Biochemist: The target is the phenylalanyl-tRNA synthetase subunit beta from Flavobacteriales, possibly just one domain of it.

Target sequence: MKEQVTEIEKNVILLLNKLKDNYLLIQSLQSKLKELESSNSNFIEEISLLKQKNKSLSLANSLLGSDENKAETKDKINSLIKEIDTCLNQLESSF

Starting minibinder: HLSPAEEREIKKQPLLKRLYKNRANAEQTQKDFIEKFGPDDKPIMDAFADILLRINLLIGAAQAA

Co-folded model of the target and the binder:
Amino acid sequence: MKEQVTEIEKNVILLLNKLKDNYLLIQSLQSKLKELESSNSNFIEEISLLKQKNKSLSLANSLLGSDENKAETKDKINSLIKEIDTCLNQLESSF
Amino acid sequence: HLSPAEEREIKKQPLLKRLYKNRANAEQTQKDFIEKFGPDDKPIMDAFADILLRINLLIGAAQAA
Repeated sequence: MKEQVTEIEKNVILLLNKLKDNYLLIQSLQSKLKELESSNSNFIEEISLLKQKNKSLSLANSLLGSDENKAETKDKINSLIKEIDTCLNQLESSF
Repeated sequence: HLSPAEEREIKKQPLLKRLYKNRANAEQTQKDFIEKFGPDDKPIMDAFADILLRINLLIGAAQAA
């Protein structure tokens, strides 16, 4: 009778240890999932901002070969693009 | 001492003011260009459209942050 009770107690302890291990694994996986979701959201935002900057640089490059009598306007456009980049950098450092 | 929310709001105001000033400048520059040269220079007109779109997106992002 005591030997059967001891064997039952041993099996209960093994099951409790397995439940503990599974619980810790679940918590670890949930923490990792949260980290990956946050990183993915940050990457999506960064990709969007980089696409905007890439389009602006592509447009500025196409202006380089255009008409001399519009140089004042091209200078103002380039100054505005630089200001946009400055404002973007300020917004990024607010994070 | 300022709360975190109050600190963010104070930092946003100079950025938003700068963005509004740049939008007004871009709009005036576009208007002046169209009056002098007409609307037919596609690279320049596309540049104005891109600039205004980007400024408006940054205004929205600054207001949301």

Structural biologist: Every structure and effect we discuss is predicted, and none is measured.

Biochemist: Step one is F37->S + F48->N + R54->L on the binder. On the target, F37 touches N69 and K70, F48 touches T73 and I77, and R54 contacts S56, I84 and D85. What happens?

Structural biologist: Predicted affinity falls sharply, with no reliable pose. Replacing both phenylalanines with small polar residues probably costs packing. The starting design remains the reference.

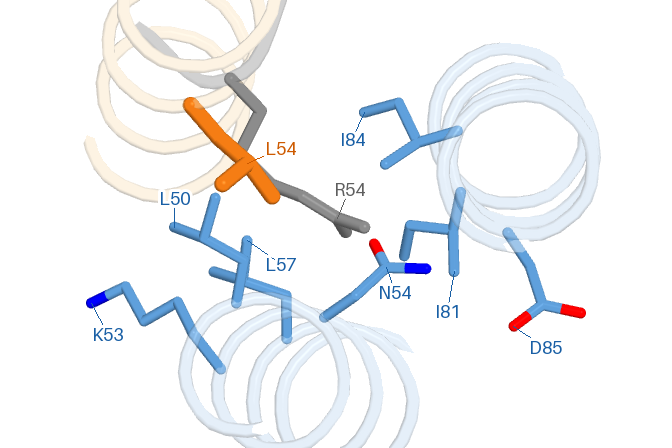
R54->L near target L57, I84 and D85, with the old side chain gray, the new one orange and target residues blue. Only one of the repeated predictions is pictured each time, with dashes for its possible hydrogen bonds; the description keeps to bonds found in a majority of the models.

Biochemist: Next is L19->V + A26->R + R54->A. L19 rests on target C87, and A26 on target L80.

Structural biologist: The predicted effect is strongly negative, and the placement is uncertain. Arginine may crowd L80, while the shorter side chains may leave gaps.

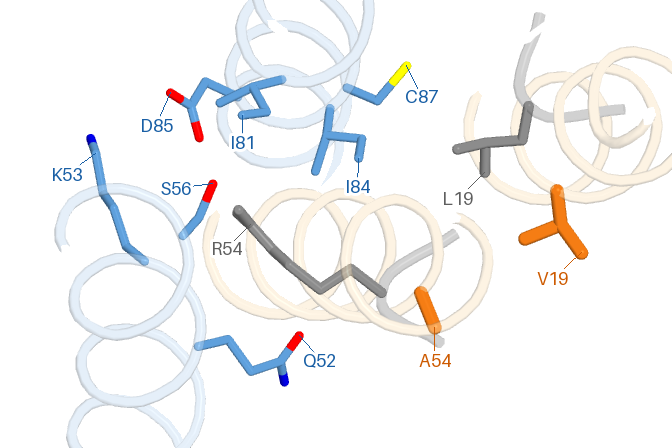
R54->A and L19->V near target I84, D85 and C87, overlaid on the earlier pose.

Biochemist: And A26->S + F33->Y + D50->E? F33 meets target K70 and T73, and D50 meets target K55 and L59.

Structural biologist: This is predicted to be harmful. The swaps are conservative, and without a trustworthy pose the loss stays unexplained.

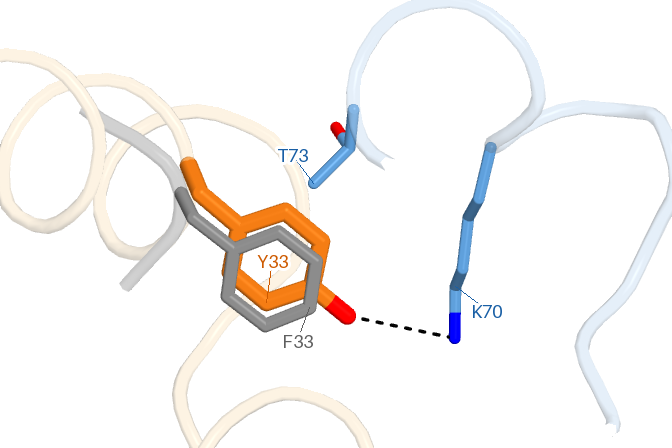
F33->Y beside target K70 and T73.

Biochemist: What about N22->L + F33->Y + A47->V? N22 hydrogen-bonds to target E83, and A47 touches target I77.

Structural biologist: It is predicted to be harmless but no better, so the reference stays. L22 trades the hydrogen bond for packing on target L80, E83 and I84, Y33 bonds to target K70, and V47 keeps I77. Binder I44, F48 and I51 lose some packing, perhaps cancelling the gains.

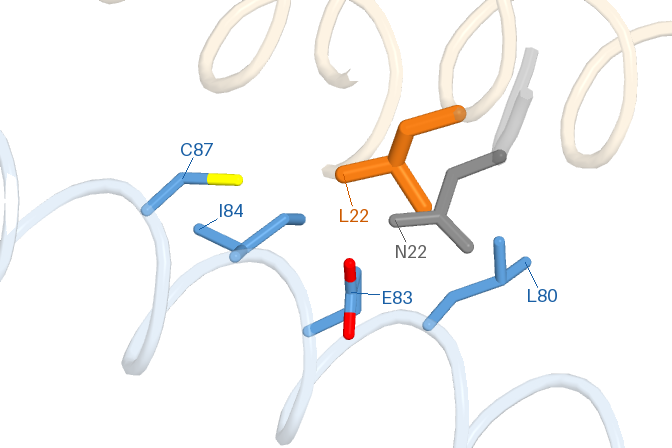
N22->L among target L80, E83 and I84.

Biochemist: Now N22->K + A47->Y + I51->V, where I51 nestles among target I77, L80, I81 and I84.

Structural biologist: Predicted affinity drops steeply, and no clear pose emerges. Tyrosine may be too bulky at 47, and valine too short at 51.

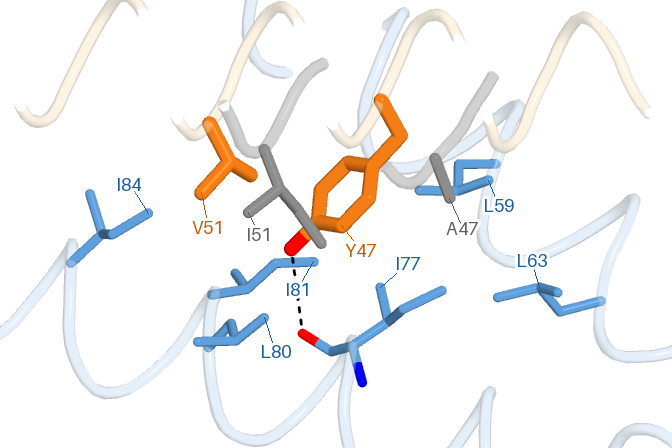
A47->Y and I51->V near target I77, L80 and I84.

Biochemist: How does L15->A + I51->V + R54->E fare? L15 covers target C87, Q90 and L91.

Structural biologist: The predicted effect is negative. A15 keeps only target L91, V51 loses I77 and I81, and E54 touches Q52 and I84 but gives up the salt bridge to D85. Binder N22 also loses its hydrogen bond. Thinner hydrophobic packing is a plausible cause.

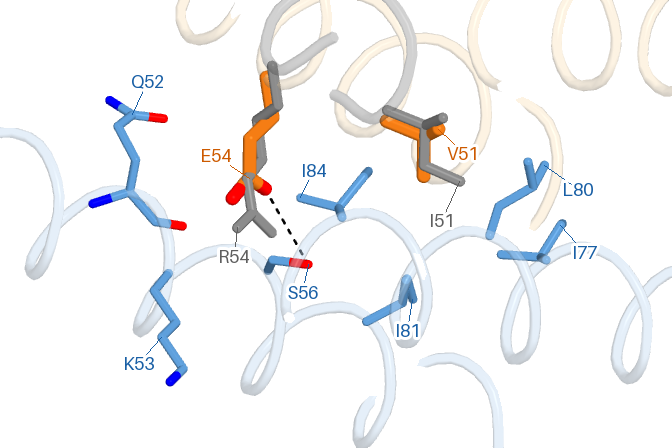
R54->E and I51->V near target Q52, L80 and I84.

Biochemist: Then A26->D + I44->D + R54->Q. I44 lies against target K70 and I77.

Structural biologist: That is predicted to be very harmful, with no dependable pose. Both aspartates would face hydrophobic target residues, L80 and I77, where shedding water is probably costly.

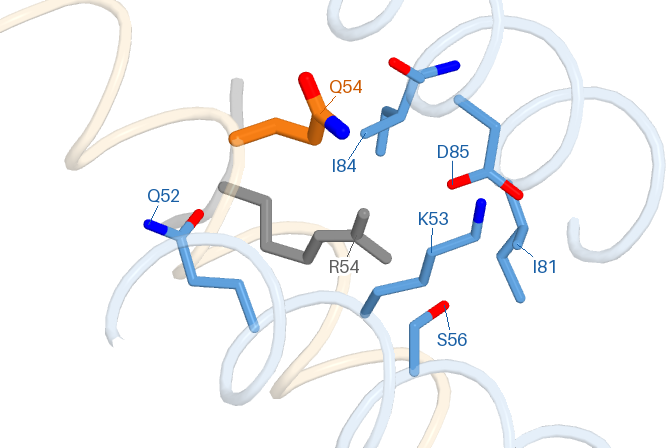
R54->Q near target S56, I84 and D85, overlaid on the earlier pose.

Biochemist: What of R18->Y + N22->R + A61->I? R18 forms a salt bridge with target E83 and touches C87, while A61 only grazes target L91.

Structural biologist: Predicted affinity falls a long way. The pose is doubtful, but disrupting both polar links to E83 could be responsible.

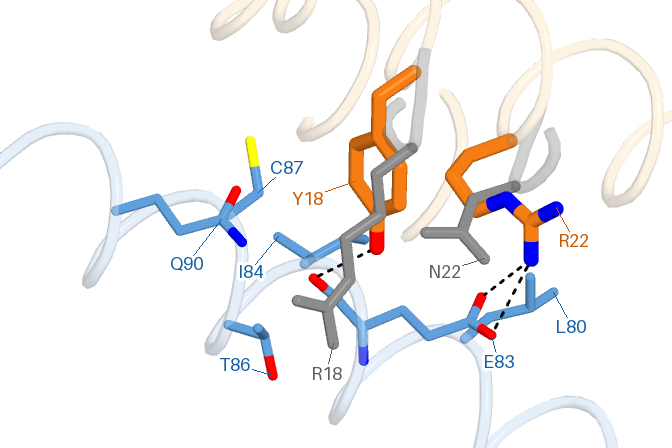
R18->Y and N22->R near target E83 and C87.

Biochemist: Take A47->Q + I51->S + L57->M. Binder L57 has no regular target partner, while the other two share target I77.

Structural biologist: The predicted effect is negative, and the binder has no settled position. Polar groups likely suit the patch around I77 poorly.

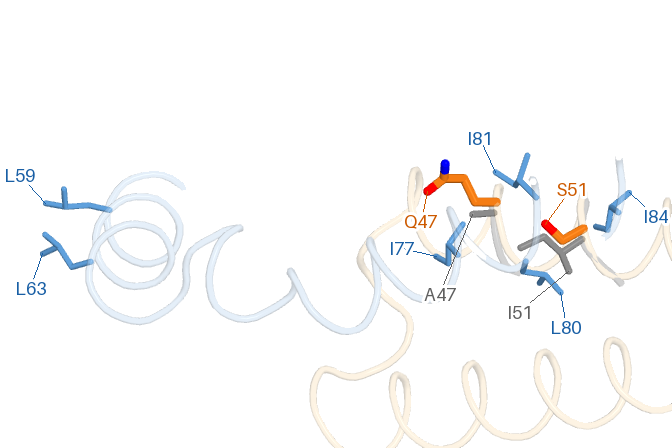
I51->S and A47->Q near target I77, L80 and I81.

Biochemist: And R18->N + F37->S + L58->V, with L58 leaning on target L88?

Structural biologist: Predicted affinity is far lower, with no convincing pose. All three side chains shrink, which may loosen contacts along the whole interface.

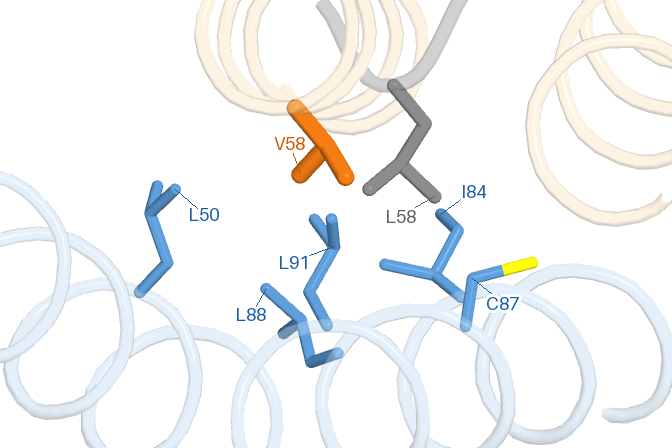
L58->V near target I84, L88 and L91.

Biochemist: Next, F33->L + D46->T + F48->Q. Both phenylalanines touch target T73, and D46 makes no lasting contact.

Structural biologist: The predicted effect is strongly negative. The pose is unresolved, though losing the F48 ring beside target I77 is a reasonable suspect.

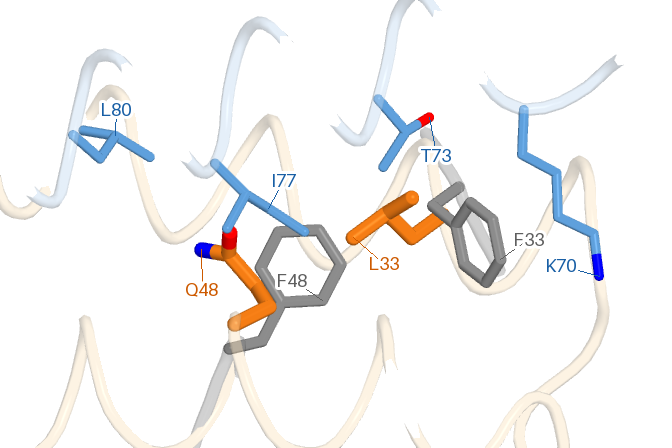
F33->L and F48->Q near target T73 and I77, overlaid on the earlier pose.

Biochemist: What about R18->K + F33->N + D50->M, at positions facing target E83, T73 and L59, respectively?

Structural biologist: It is predicted to be harmful, and the placement is unreliable. Lysine preserves the charge at 18, but that does not protect this combination.

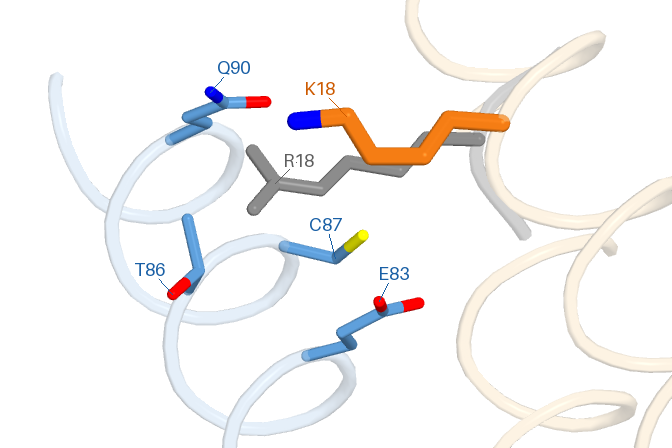
R18->K near target E83 and C87.

Biochemist: Now P43->Y + A47->Y + I55->E. P43 brushes target S62 and L63, and I55 sits on target I84.

Structural biologist: Predicted affinity falls, without a credible pose. A carboxylate against I84 seems unfavorable, and the tyrosines may add crowding.

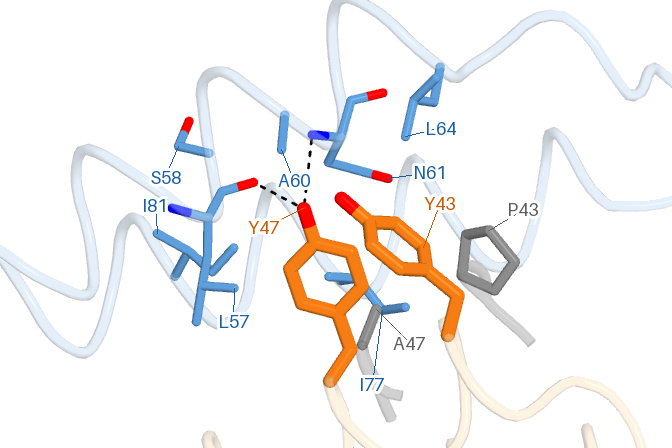
A47->Y and P43->Y near target L57, L64 and I77.

Biochemist: Then F33->Q + R54->Y + A61->Y. F33 touches target K70 and T73, R54 pairs with D85, and A61 hardly reaches L91.

Structural biologist: Predicted affinity rises sharply, and this becomes the reference. Q33 hydrogen-bonds to target T73. Y54 lies across target L50, K53, L57 and I84, and Y61 packs against F43, E46 and L91, with a hydrogen bond to E46. The rings probably help by bridging the target's helices, outweighing the lost salt bridge, though no swap is isolated.

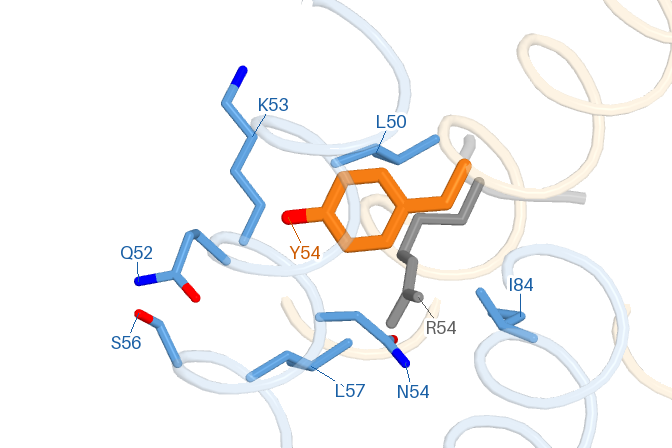
R54->Y among target L50, K53, L57 and I84.

Biochemist: On that background, what does R8->K + N25->R + A47->I do? R8 has no stable contact, N25 skims target L80, and A47 touches target I77.

Structural biologist: The predicted effect is positive, so all three carry into the new reference. I47 reaches target L57, A60, N61 and L64 as well as I77, apparently filling spare room. R25 bonds to target S79 and packs on L80, while K8 stays out of contact. Either I47 or R25 could explain the gain.

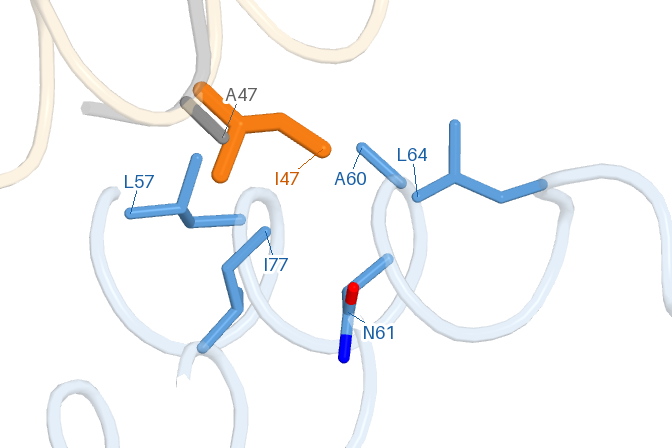
A47->I among target L57, A60, N61, L64 and I77.

Biochemist: Next is I44->M + I51->K + A62->Y. I44 now touches target L64 and K70, I51 touches I77, L80 and I84, and A62 just reaches L91.

Structural biologist: This is predicted to be very harmful, with no secure pose. Burying lysine among those hydrophobic residues is the likeliest problem.

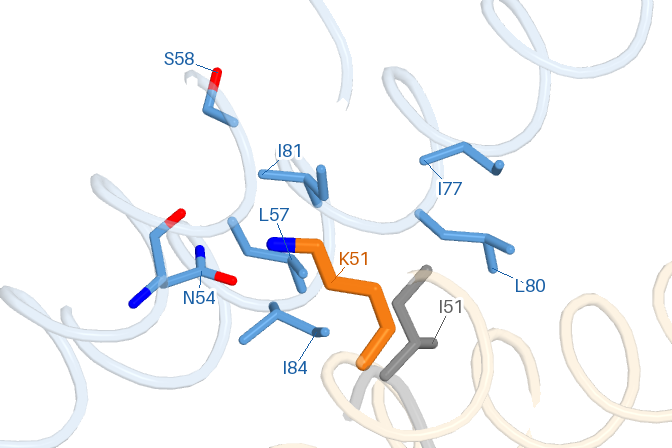
I51->K near target I77, L80 and I84, overlaid on the earlier pose.

Biochemist: And L15->Y + Q33->E + F37->W? L15 covers target C87, Q90 and L91, Q33 bonds to T73, and F37 touches N69.

Structural biologist: Predicted affinity falls steeply. Y15 loses target Q90 but bonds to the C87 backbone, E33 keeps the T73 bond, and W37 adds K70. Those contacts hardly explain the drop. Binder F48, I51 and L57 lose packing, so the larger rings may disturb the central fit.

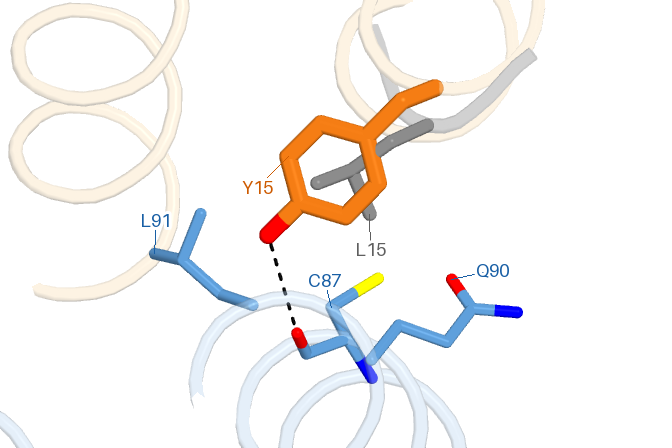
L15->Y beside target C87, Q90 and L91.

Biochemist: What about L15->H + R18->Y + N22->W? The old residues cover the target from E83 to L91, with R18 and N22 both bonding to E83.

Structural biologist: The predicted effect is strongly negative, and the pose uncertain. The rings may be too bulky, and the E83 salt bridge can no longer form.

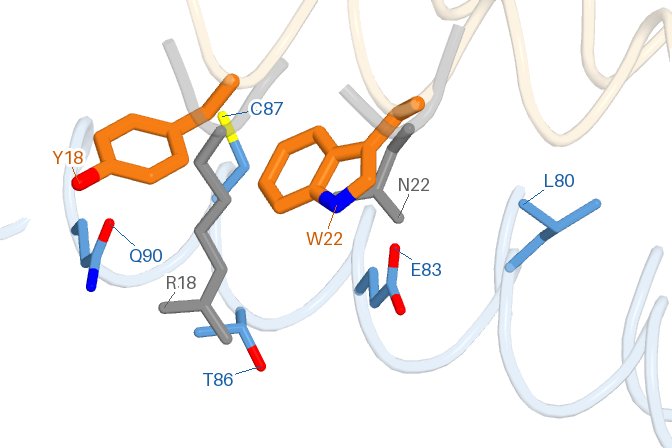
N22->W and R18->Y near target E83, T86 and C87.

Biochemist: Now F37->Y + D41->F + L58->K. F37 touches target N69, D41 grazes K70, and L58 sits among L50, I84 and L88.

Structural biologist: Predicted affinity is much lower, with no firm pose. Lysine at 58 would put a charge in a hydrophobic cluster, which probably hurts.

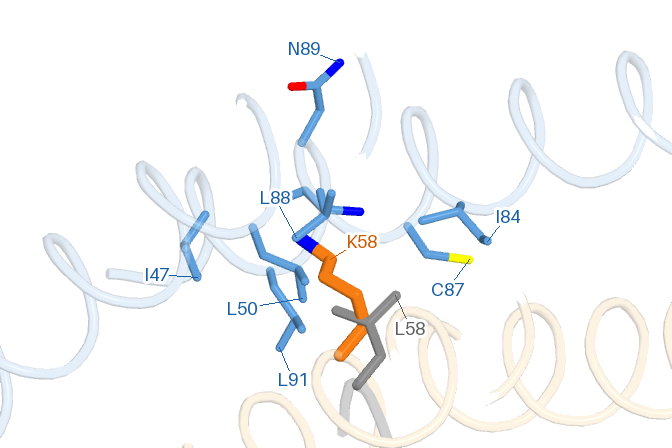
L58->K near target L50, I84 and L88, overlaid on the earlier pose.

Biochemist: Which design comes out best overall?

Structural biologist: The reference carrying R8->K + N25->R + F33->Q + A47->I + R54->Y + A61->Y. Its modelled interface is confident, and its predicted affinity is far above the start's.

Final sequence: HLSPAEEKEIKKQPLLKRLYKNRARAEQTQKDQIEKFGPDDKPIMDIFADILLYINLLIGYAQAA

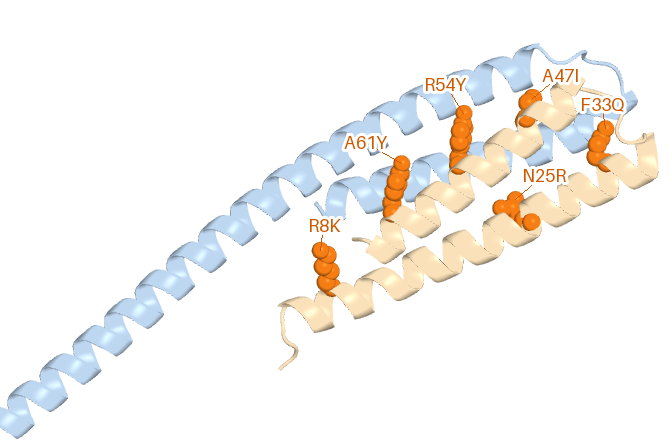
The final complex, with the target pale blue, the binder pale orange and side chains that differ from the start as orange spheres.

Biochemist: So what does this target want from a binder?

Structural biologist: The predictions favor a hydrophobic face on the binder's second helix. That means aliphatic side chains at 44, 47, 51, 55 and 58, plus F48, covering target L57, L64, I77, L80, I84 and L88. Tyrosines at 54 and 61 extend it to target L50 and F43.

On the first helix, they favor L15 and L19 over target C87, a small residue at 26, F37 by target N69, and polar partners: R18 and N22 for target E83, R25 for S79 and Q33 for T73. Positions 22 and 33 allow some variation.

They disfavor charged or small polar residues in the hydrophobic face, shortening L15 or I51, and rings at 15, 18 or 47. Since the swaps always come in groups, each single-position preference remains an inference.